The target is a stress-response A/B barrel domain-containing protein from unclassified Actinomycetes: MTISHVVMWHLKGETPAEKAVSAERVRSVLLPLVERIPQIISMTLHDSVVHEARNADLILLSEFASVDDLLAYQVHPDHEAAAAVIRSVTTDRVVGDWITGA

The starting binder is an antibody Fv: VH: QVQLVQSGAEVRKPGASVKVSCKASGDNFSHLFISWVRQAPGQGLEWMGSIAVLVSETAYAQKFQGRVTITADESTSTAYMELSSLRSEDTAIYYCARLRYELGYLDSWGKGTLVTVSS VL: DIQMTQSPSTLSASIGDRVTITCRASEGIGSDLAWYQQKPGKAPKLLIYKASYRQSGAPSRFSGSGSGTDFTLTISSLQPDDFATYYCQQGWDEPLTFGGGTKLEIK

Predicted starting complex, target first:
Amino acid sequence: MTISHVVMWHLKGETPAEKAVSAERVRSVLLPLVERIPQIISMTLHDSVVHEARNADLILLSEFASVDDLLAYQVHPDHEAAAAVIRSVTTDRVVGDWITGA
Amino acid sequence: QVQLVQSGAEVRKPGASVKVSCKASGDNFSHLFISWVRQAPGQGLEWMGSIAVLVSETAYAQKFQGRVTITADESTSTAYMELSSLRSEDTAIYYCARLRYELGYLDSWGKGTLVTVSS
Amino acid sequence: DIQMTQSPSTLSASIGDRVTITCRASEGIGSDLAWYQQKPGKAPKLLIYKASYRQSGAPSRFSGSGSGTDFTLTISSLQPDDFATYYCQQGWDEPLTFGGGTKLEIK
């Protein structure tokens, strides 16, 4: 059993091209963490394909062995640095966490 | 462990400005979020705002919007809080603290800087 | 803004007592609550984060519990060093807000 952690954002930008720049910035700081933070079981980023105001622009799916491992990830120094960059290119976020069966 | 060293006590007249410094050590300054919290004599704690040093992004409590400016200088590992248009009600101890942004808590605090506003 | 209400505002207790301080948020804050200890003339010091996690260096007699709107700080056996003012703080939404404080006194 694992913990699934999802984060969804709206990206800064008025046009699809501007939002694509923001999305690439998020990818550039998040995806390398997989190699640096041992608590991350998996991490993927997905662009939204339904473009409505209520829908997020970018979706993170990630997986951790436990809630304690998720907390260790969230306080990791490299994660703190990534969070600063992500805040600068996003407008809001929503987070969900649930137990994933085997 | 982050250590935060603040500048010394300040005295100002009403209408003036004050700028308080907060020098950080013990961790990579660029990766820090620094918050400012004040405490008037005999009163509780009041969050004023924060800065994400890496990207120079700030957030301010609405009460202080327009009067407070929070900045950071990476070359000296120092954050600053400047409060303008001072009133006697701004007399307080001003603390800087390291914010753990994702989890929303302040795990290291400076010793505080007393700012006294009197005519 | 999320209002944080602490009770009691003042608490008198003896060394060895079990002490409980409560904090209530005006809206749900999940587990995004911290507890701080402040002694006269000193900066606040973090004791508990995420409602129940003890900060490194905080004595094991301090524990926190709760989620949503109602939170508790417990000192299992009061020591002389524990006489101070305690503040809760929500980290759920900006502005970050603090409770009014609980002054813990001898007797």

Binder residues carry H: or L: for the heavy or light chain, numbered sequentially along each, and target residues have no prefix. The site is mostly helical, running from D68 to S88, with R93 on a strand. CDR-H1 and CDR-H2 lie over A81, A84, V85 and S88, CDR-H3 reaches L71, Q74, V75, H79, R87 and R93, and CDR-L2 meets D68 and L71. Every structure here, and every verdict on whether a swap helps binding, is computed rather than measured.

## Trial 1: H:F33 and H:Y105

H:F33→V with H:Y105→Q gives a large predicted loss. The CDR-H1 phenylalanine rests on A84, while the CDR-H3 tyrosine only grazes V75. The variant cannot be placed reliably, so its contacts are unknown. Removing either aromatic ring could be responsible.

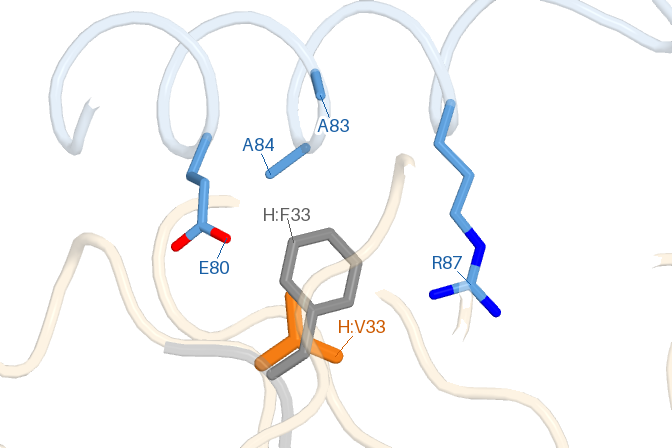
H:F33→V near E80, A83, A84 and R87, with the old side chain gray, the new one orange and target residues blue. Each close-up shows one of several predicted models, with close polar atoms joined by dashes; the text goes by what most predictions agree on, which may be fewer bonds.

## Trial 2: H:Y101

H:Y101→F is predicted to bind worse. This CDR-H3 tyrosine lies against R87, and the model finds no dependable pose for the phenylalanine version. Only the hydroxyl is removed, which suggests that a polar tip is useful beside the arginine.

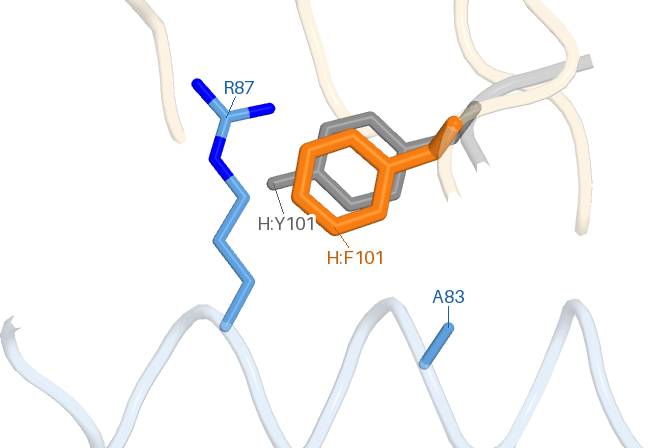
H:Y101→F beside A83 and R87.

## Trial 3: H:H31 and H:F33

H:H31→Y and H:F33→Y together come out behind in the prediction. The original CDR-H1 residues cover A81 and A84, respectively. Both swaps add bulk and a hydroxyl, but the resulting pose is uncertain and their effects cannot be separated.

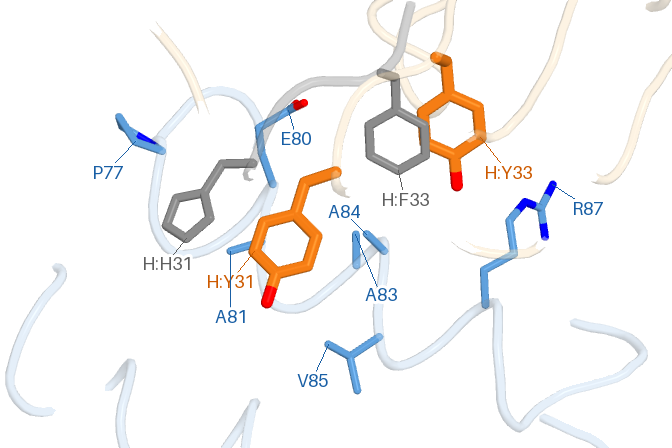
H:H31→Y and H:F33→Y among P77, E80, A81, A83, A84, V85 and R87.

## Trial 4: H:L54 and H:L99

The pair H:L54→Y and H:L99→F is inferior by the score. H:L54 in CDR-H2 sits on A81 and A84, and H:L99 in CDR-H3 just brushes E80. Rings are bulkier and stiffer than leucine, but without a trustworthy pose it is unclear whether either causes crowding.

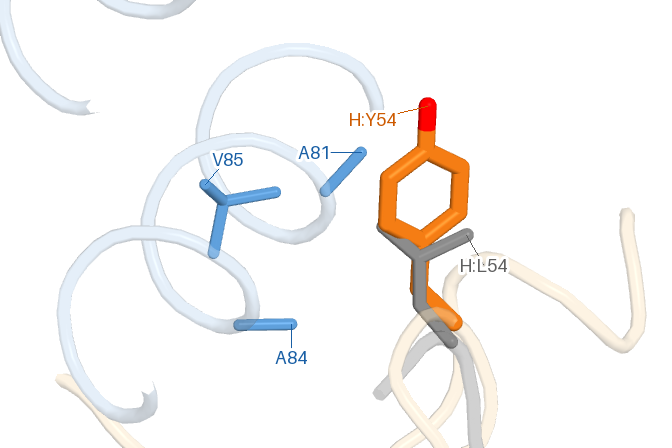
H:L54→Y near A81, A84 and V85.

## Trial 5: H:F33

H:F33→P alone brings a predicted loss, and its placement is unresolved. Proline removes the broad ring that covers A84 and also constrains the backbone. A small alanine leaves room on the helix surface, which phenylalanine probably fills better.

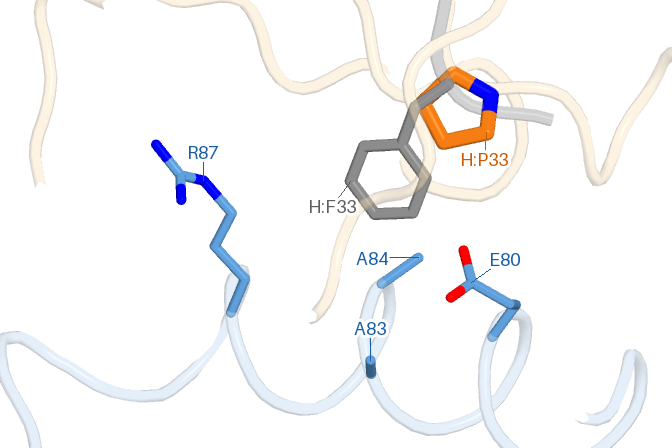
H:F33→P near E80, A83, A84 and R87.

## Trial 6: H:L103

With H:L103→K, the design falls far behind in the prediction. This CDR-H3 leucine nestles among L71, Q74 and V75, a largely nonpolar patch. No convincing pose emerges for lysine, but a charged group would plausibly be costly to bury there.

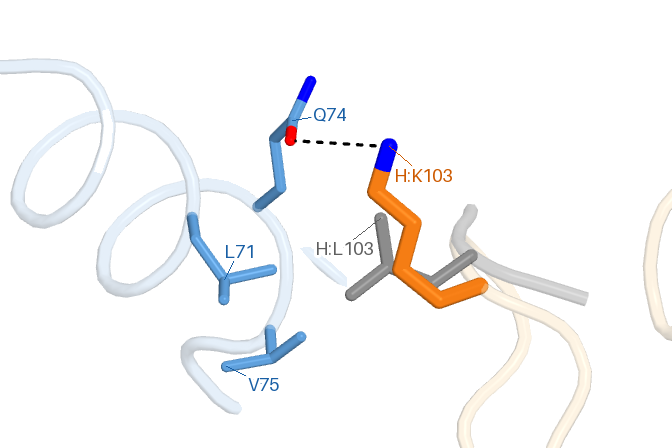
H:L103→K at L71, Q74 and V75.

## Trial 7: H:H31 and H:L103

Combining H:H31→V with H:L103→H is predicted to weaken binding. The swaps alter the contact with A81 and the one with L71, Q74 and V75, leaving the pose in doubt. The result fits a preference for a nonpolar residue at H:103, although the valine may contribute.

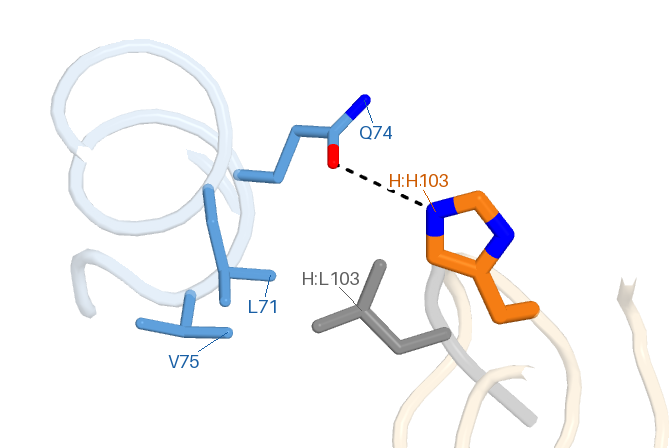
H:L103→H at L71, Q74 and V75.

## Trial 8: L:Y49

L:Y49→S comes out behind in the prediction. This framework tyrosine has no persistent contact with the target, and the variant has no reliable pose, so contacts do not explain the loss. The ring may support neighbouring loops.

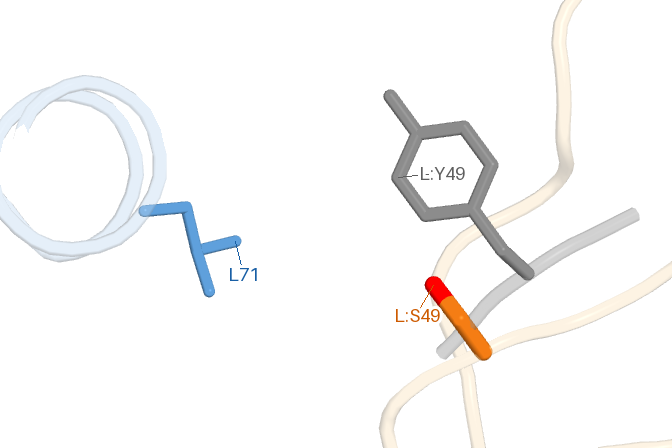
L:Y49→S with L71 nearby.

## Trial 9: H:E102 and L:K50

H:E102→W with L:K50→L leaves predicted binding about level. The CDR-H3 glutamate lies against H79 and forms a salt bridge with R93. Tryptophan gives up that charge pair but spreads over V7, W9, Q74, H79, A83 and R93, with a backbone hydrogen bond to R93. H:Y101 also gains A83.

Meanwhile, the new CDR-L2 leucine only skims L71, where the lysine was packed. H:L103 loses L71 and V75, and H:V55 loses S88. The gains and losses seem to cancel, and neither swap is kept.

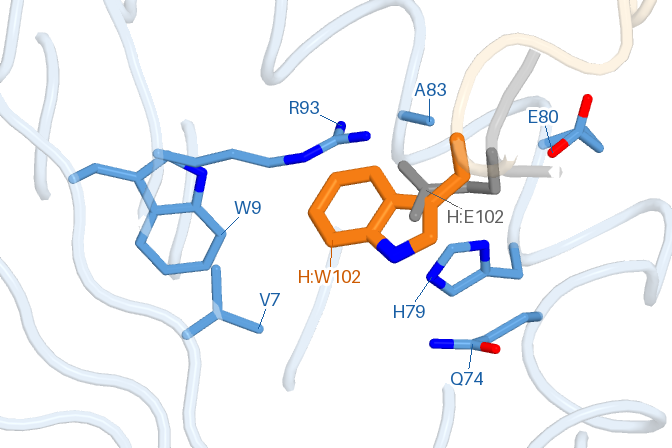
H:E102→W among V7, W9, Q74, H79, E80, A83 and R93.

## Trial 10: H:R100

H:R100→L produces a large predicted gain. The CDR-H3 arginine makes only glancing contact with V75 and E80, whereas leucine packs against both. H:Y101 now reaches A83, and H:E102 gains a backbone hydrogen bond to E80.

Arginine might look like the natural partner for E80, but it forms no salt bridge here. A compact nonpolar side chain probably suits V75 and the carbon stem of E80 better, letting the loop settle. This becomes the best design so far, and the swap is carried forward.

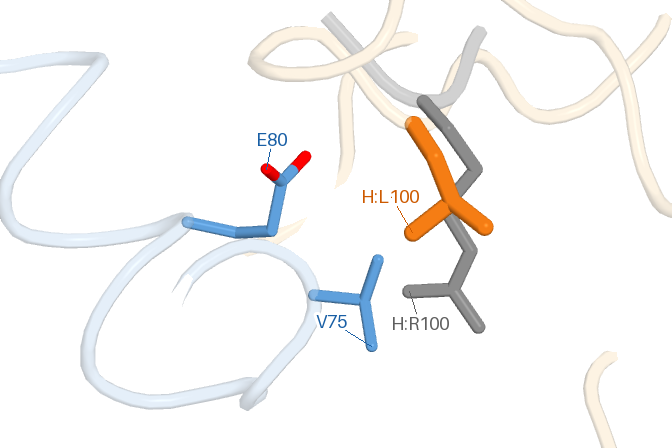
H:R100→L beside V75 and E80.

## Trial 11: H:V55 and L:Y53

H:V55→I plus L:Y53→V is predicted to bind far worse than the best design so far. In CDR-H2, valine contacts A84 and V85, but isoleucine keeps only A84. In CDR-L2, replacing tyrosine with valine reduces packing on L71 to a light touch. Both places lose nonpolar contact, so either swap may be to blame.

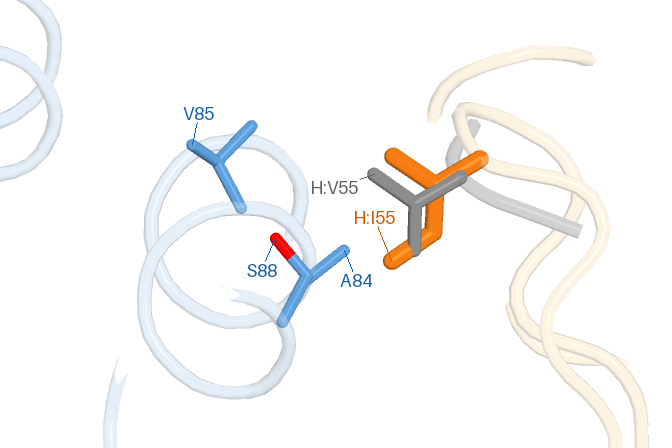
H:V55→I near A84, V85 and S88.

## Trial 12: H:V55

H:V55→L by itself is markedly inferior by the score. Valine fits against A84 and V85, while the leucine variant cannot be positioned with confidence. Both replacements tried here are nonpolar and one carbon larger, which suggests that size and shape matter at this spot.

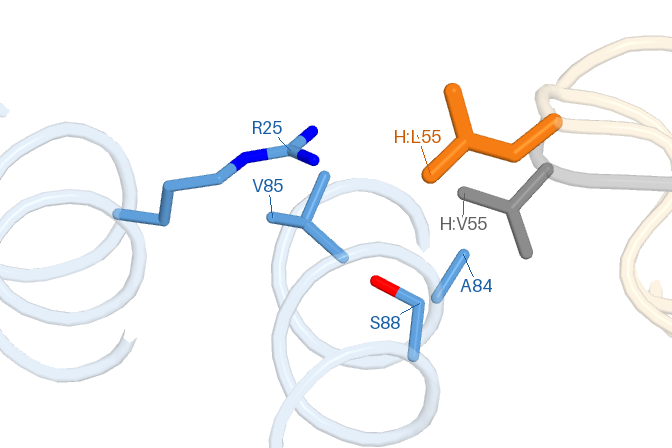
H:V55→L near R25, A84, V85 and S88.

## Trial 13: H:F33 and H:L54

A large predicted loss follows H:F33→H with H:L54→Y. Histidine only brushes E80 and A84, where phenylalanine sat firmly on A84. The tyrosine contacts V85 in place of leucine's A81, and H:Y101 loses A83. Poorer coverage of the helix's alanines is a likely cause, though neither swap is isolated.

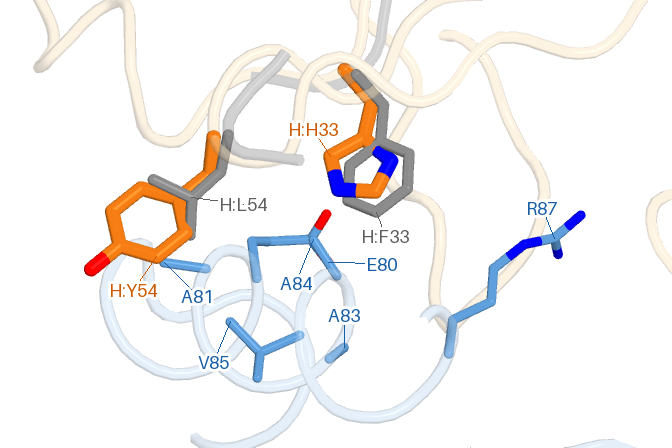
H:F33→H and H:L54→Y along E80, A81, A83, A84, V85 and R87.

## Trial 14: H:H31 and H:L99

H:H31→Y with H:L99→W comes out ahead in the prediction. Tyrosine keeps histidine's contact with A81 and adds P77, whose ring is a good partner for an aromatic face. Tryptophan lightly touches E80, as leucine did, and now R87 too. R87 also gains a salt bridge from H:E57 and a hydrogen bond from H:Y101.

The benefit may come from the new packing, the polar contacts or both, and cannot be assigned to one swap. H:H31→Y also appeared in trial 3, with a different partner and background, showing why a losing pair need not rule out both members. Both swaps join H:L100 in the best design so far.

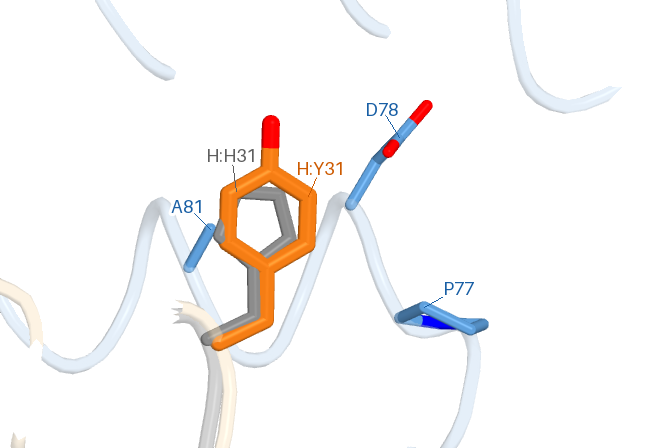
H:H31→Y near P77, D78 and A81.

## Trial 15: H:V55 and H:R98

H:V55→L with H:R98→Y is predicted to bind much worse, and neither is kept. The first swap again replaces the valine on A84 and V85, while H:R98 in CDR-H3 makes no lasting target contact. The variant's pose is unreliable. Trial 12 suggests that the leucine could account for the loss, leaving the tyrosine's effect unknown.

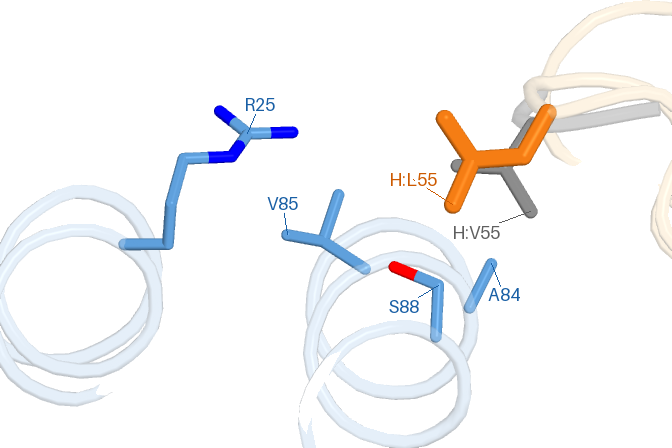
H:V55→L near R25, A84, V85 and S88, with the variant laid onto the earlier design's pose.

## The resulting design

The overall best is the trial 14 design, carrying H:H31→Y, H:L99→W and H:R100→L: VH: QVQLVQSGAEVRKPGASVKVSCKASGDNFSYLFISWVRQAPGQGLEWMGSIAVLVSETAYAQKFQGRVTITADESTSTAYMELSSLRSEDTAIYYCARWLYELGYLDSWGKGTLVTVSS VL: DIQMTQSPSTLSASIGDRVTITCRASEGIGSDLAWYQQKPGKAPKLLIYKASYRQSGAPSRFSGSGSGTDFTLTISSLQPDDFATYYCQQGWDEPLTFGGGTKLEIK

It is predicted to bind far better than the starting design, with moderate confidence in the modelled interface.

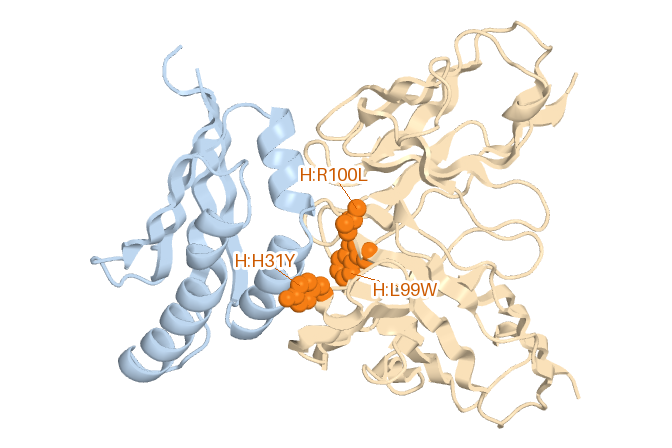
The whole final complex, with the target pale blue, the binder pale orange and side chains that differ from the start as orange spheres.

## What this target wants

The predictions favor close nonpolar packing along the helical surface. H:L100 on V75 and E80 is the clearest improvement, and H:L103 serves the neighbouring L71, Q74 and V75 patch, with L:Y53 also on L71. Further along, they favor phenylalanine at H:33 over A84, leucine at H:54 over A81 and a small valine at H:55 against A84 and V85. H:Y31, reaching P77 and A81, and H:W99 are supported only as a pair.

Polar groups are favored around the target's arginines. In the final model, R87 forms salt bridges with H:E57 and L:E94 and a hydrogen bond with H:Y101. H:E102 pairs with R93, although a variant with tryptophan there holds level. H:Y101 and H:E102 also make backbone hydrogen bonds to E80.

The predictions argue against positive charge at H:100 or H:103, extra bulk at H:55, removing the hydroxyl of H:Y101 and shrinking L:Y49 to serine. Every design that replaces H:F33 or H:L54 also falls behind, though most of that evidence comes from paired swaps.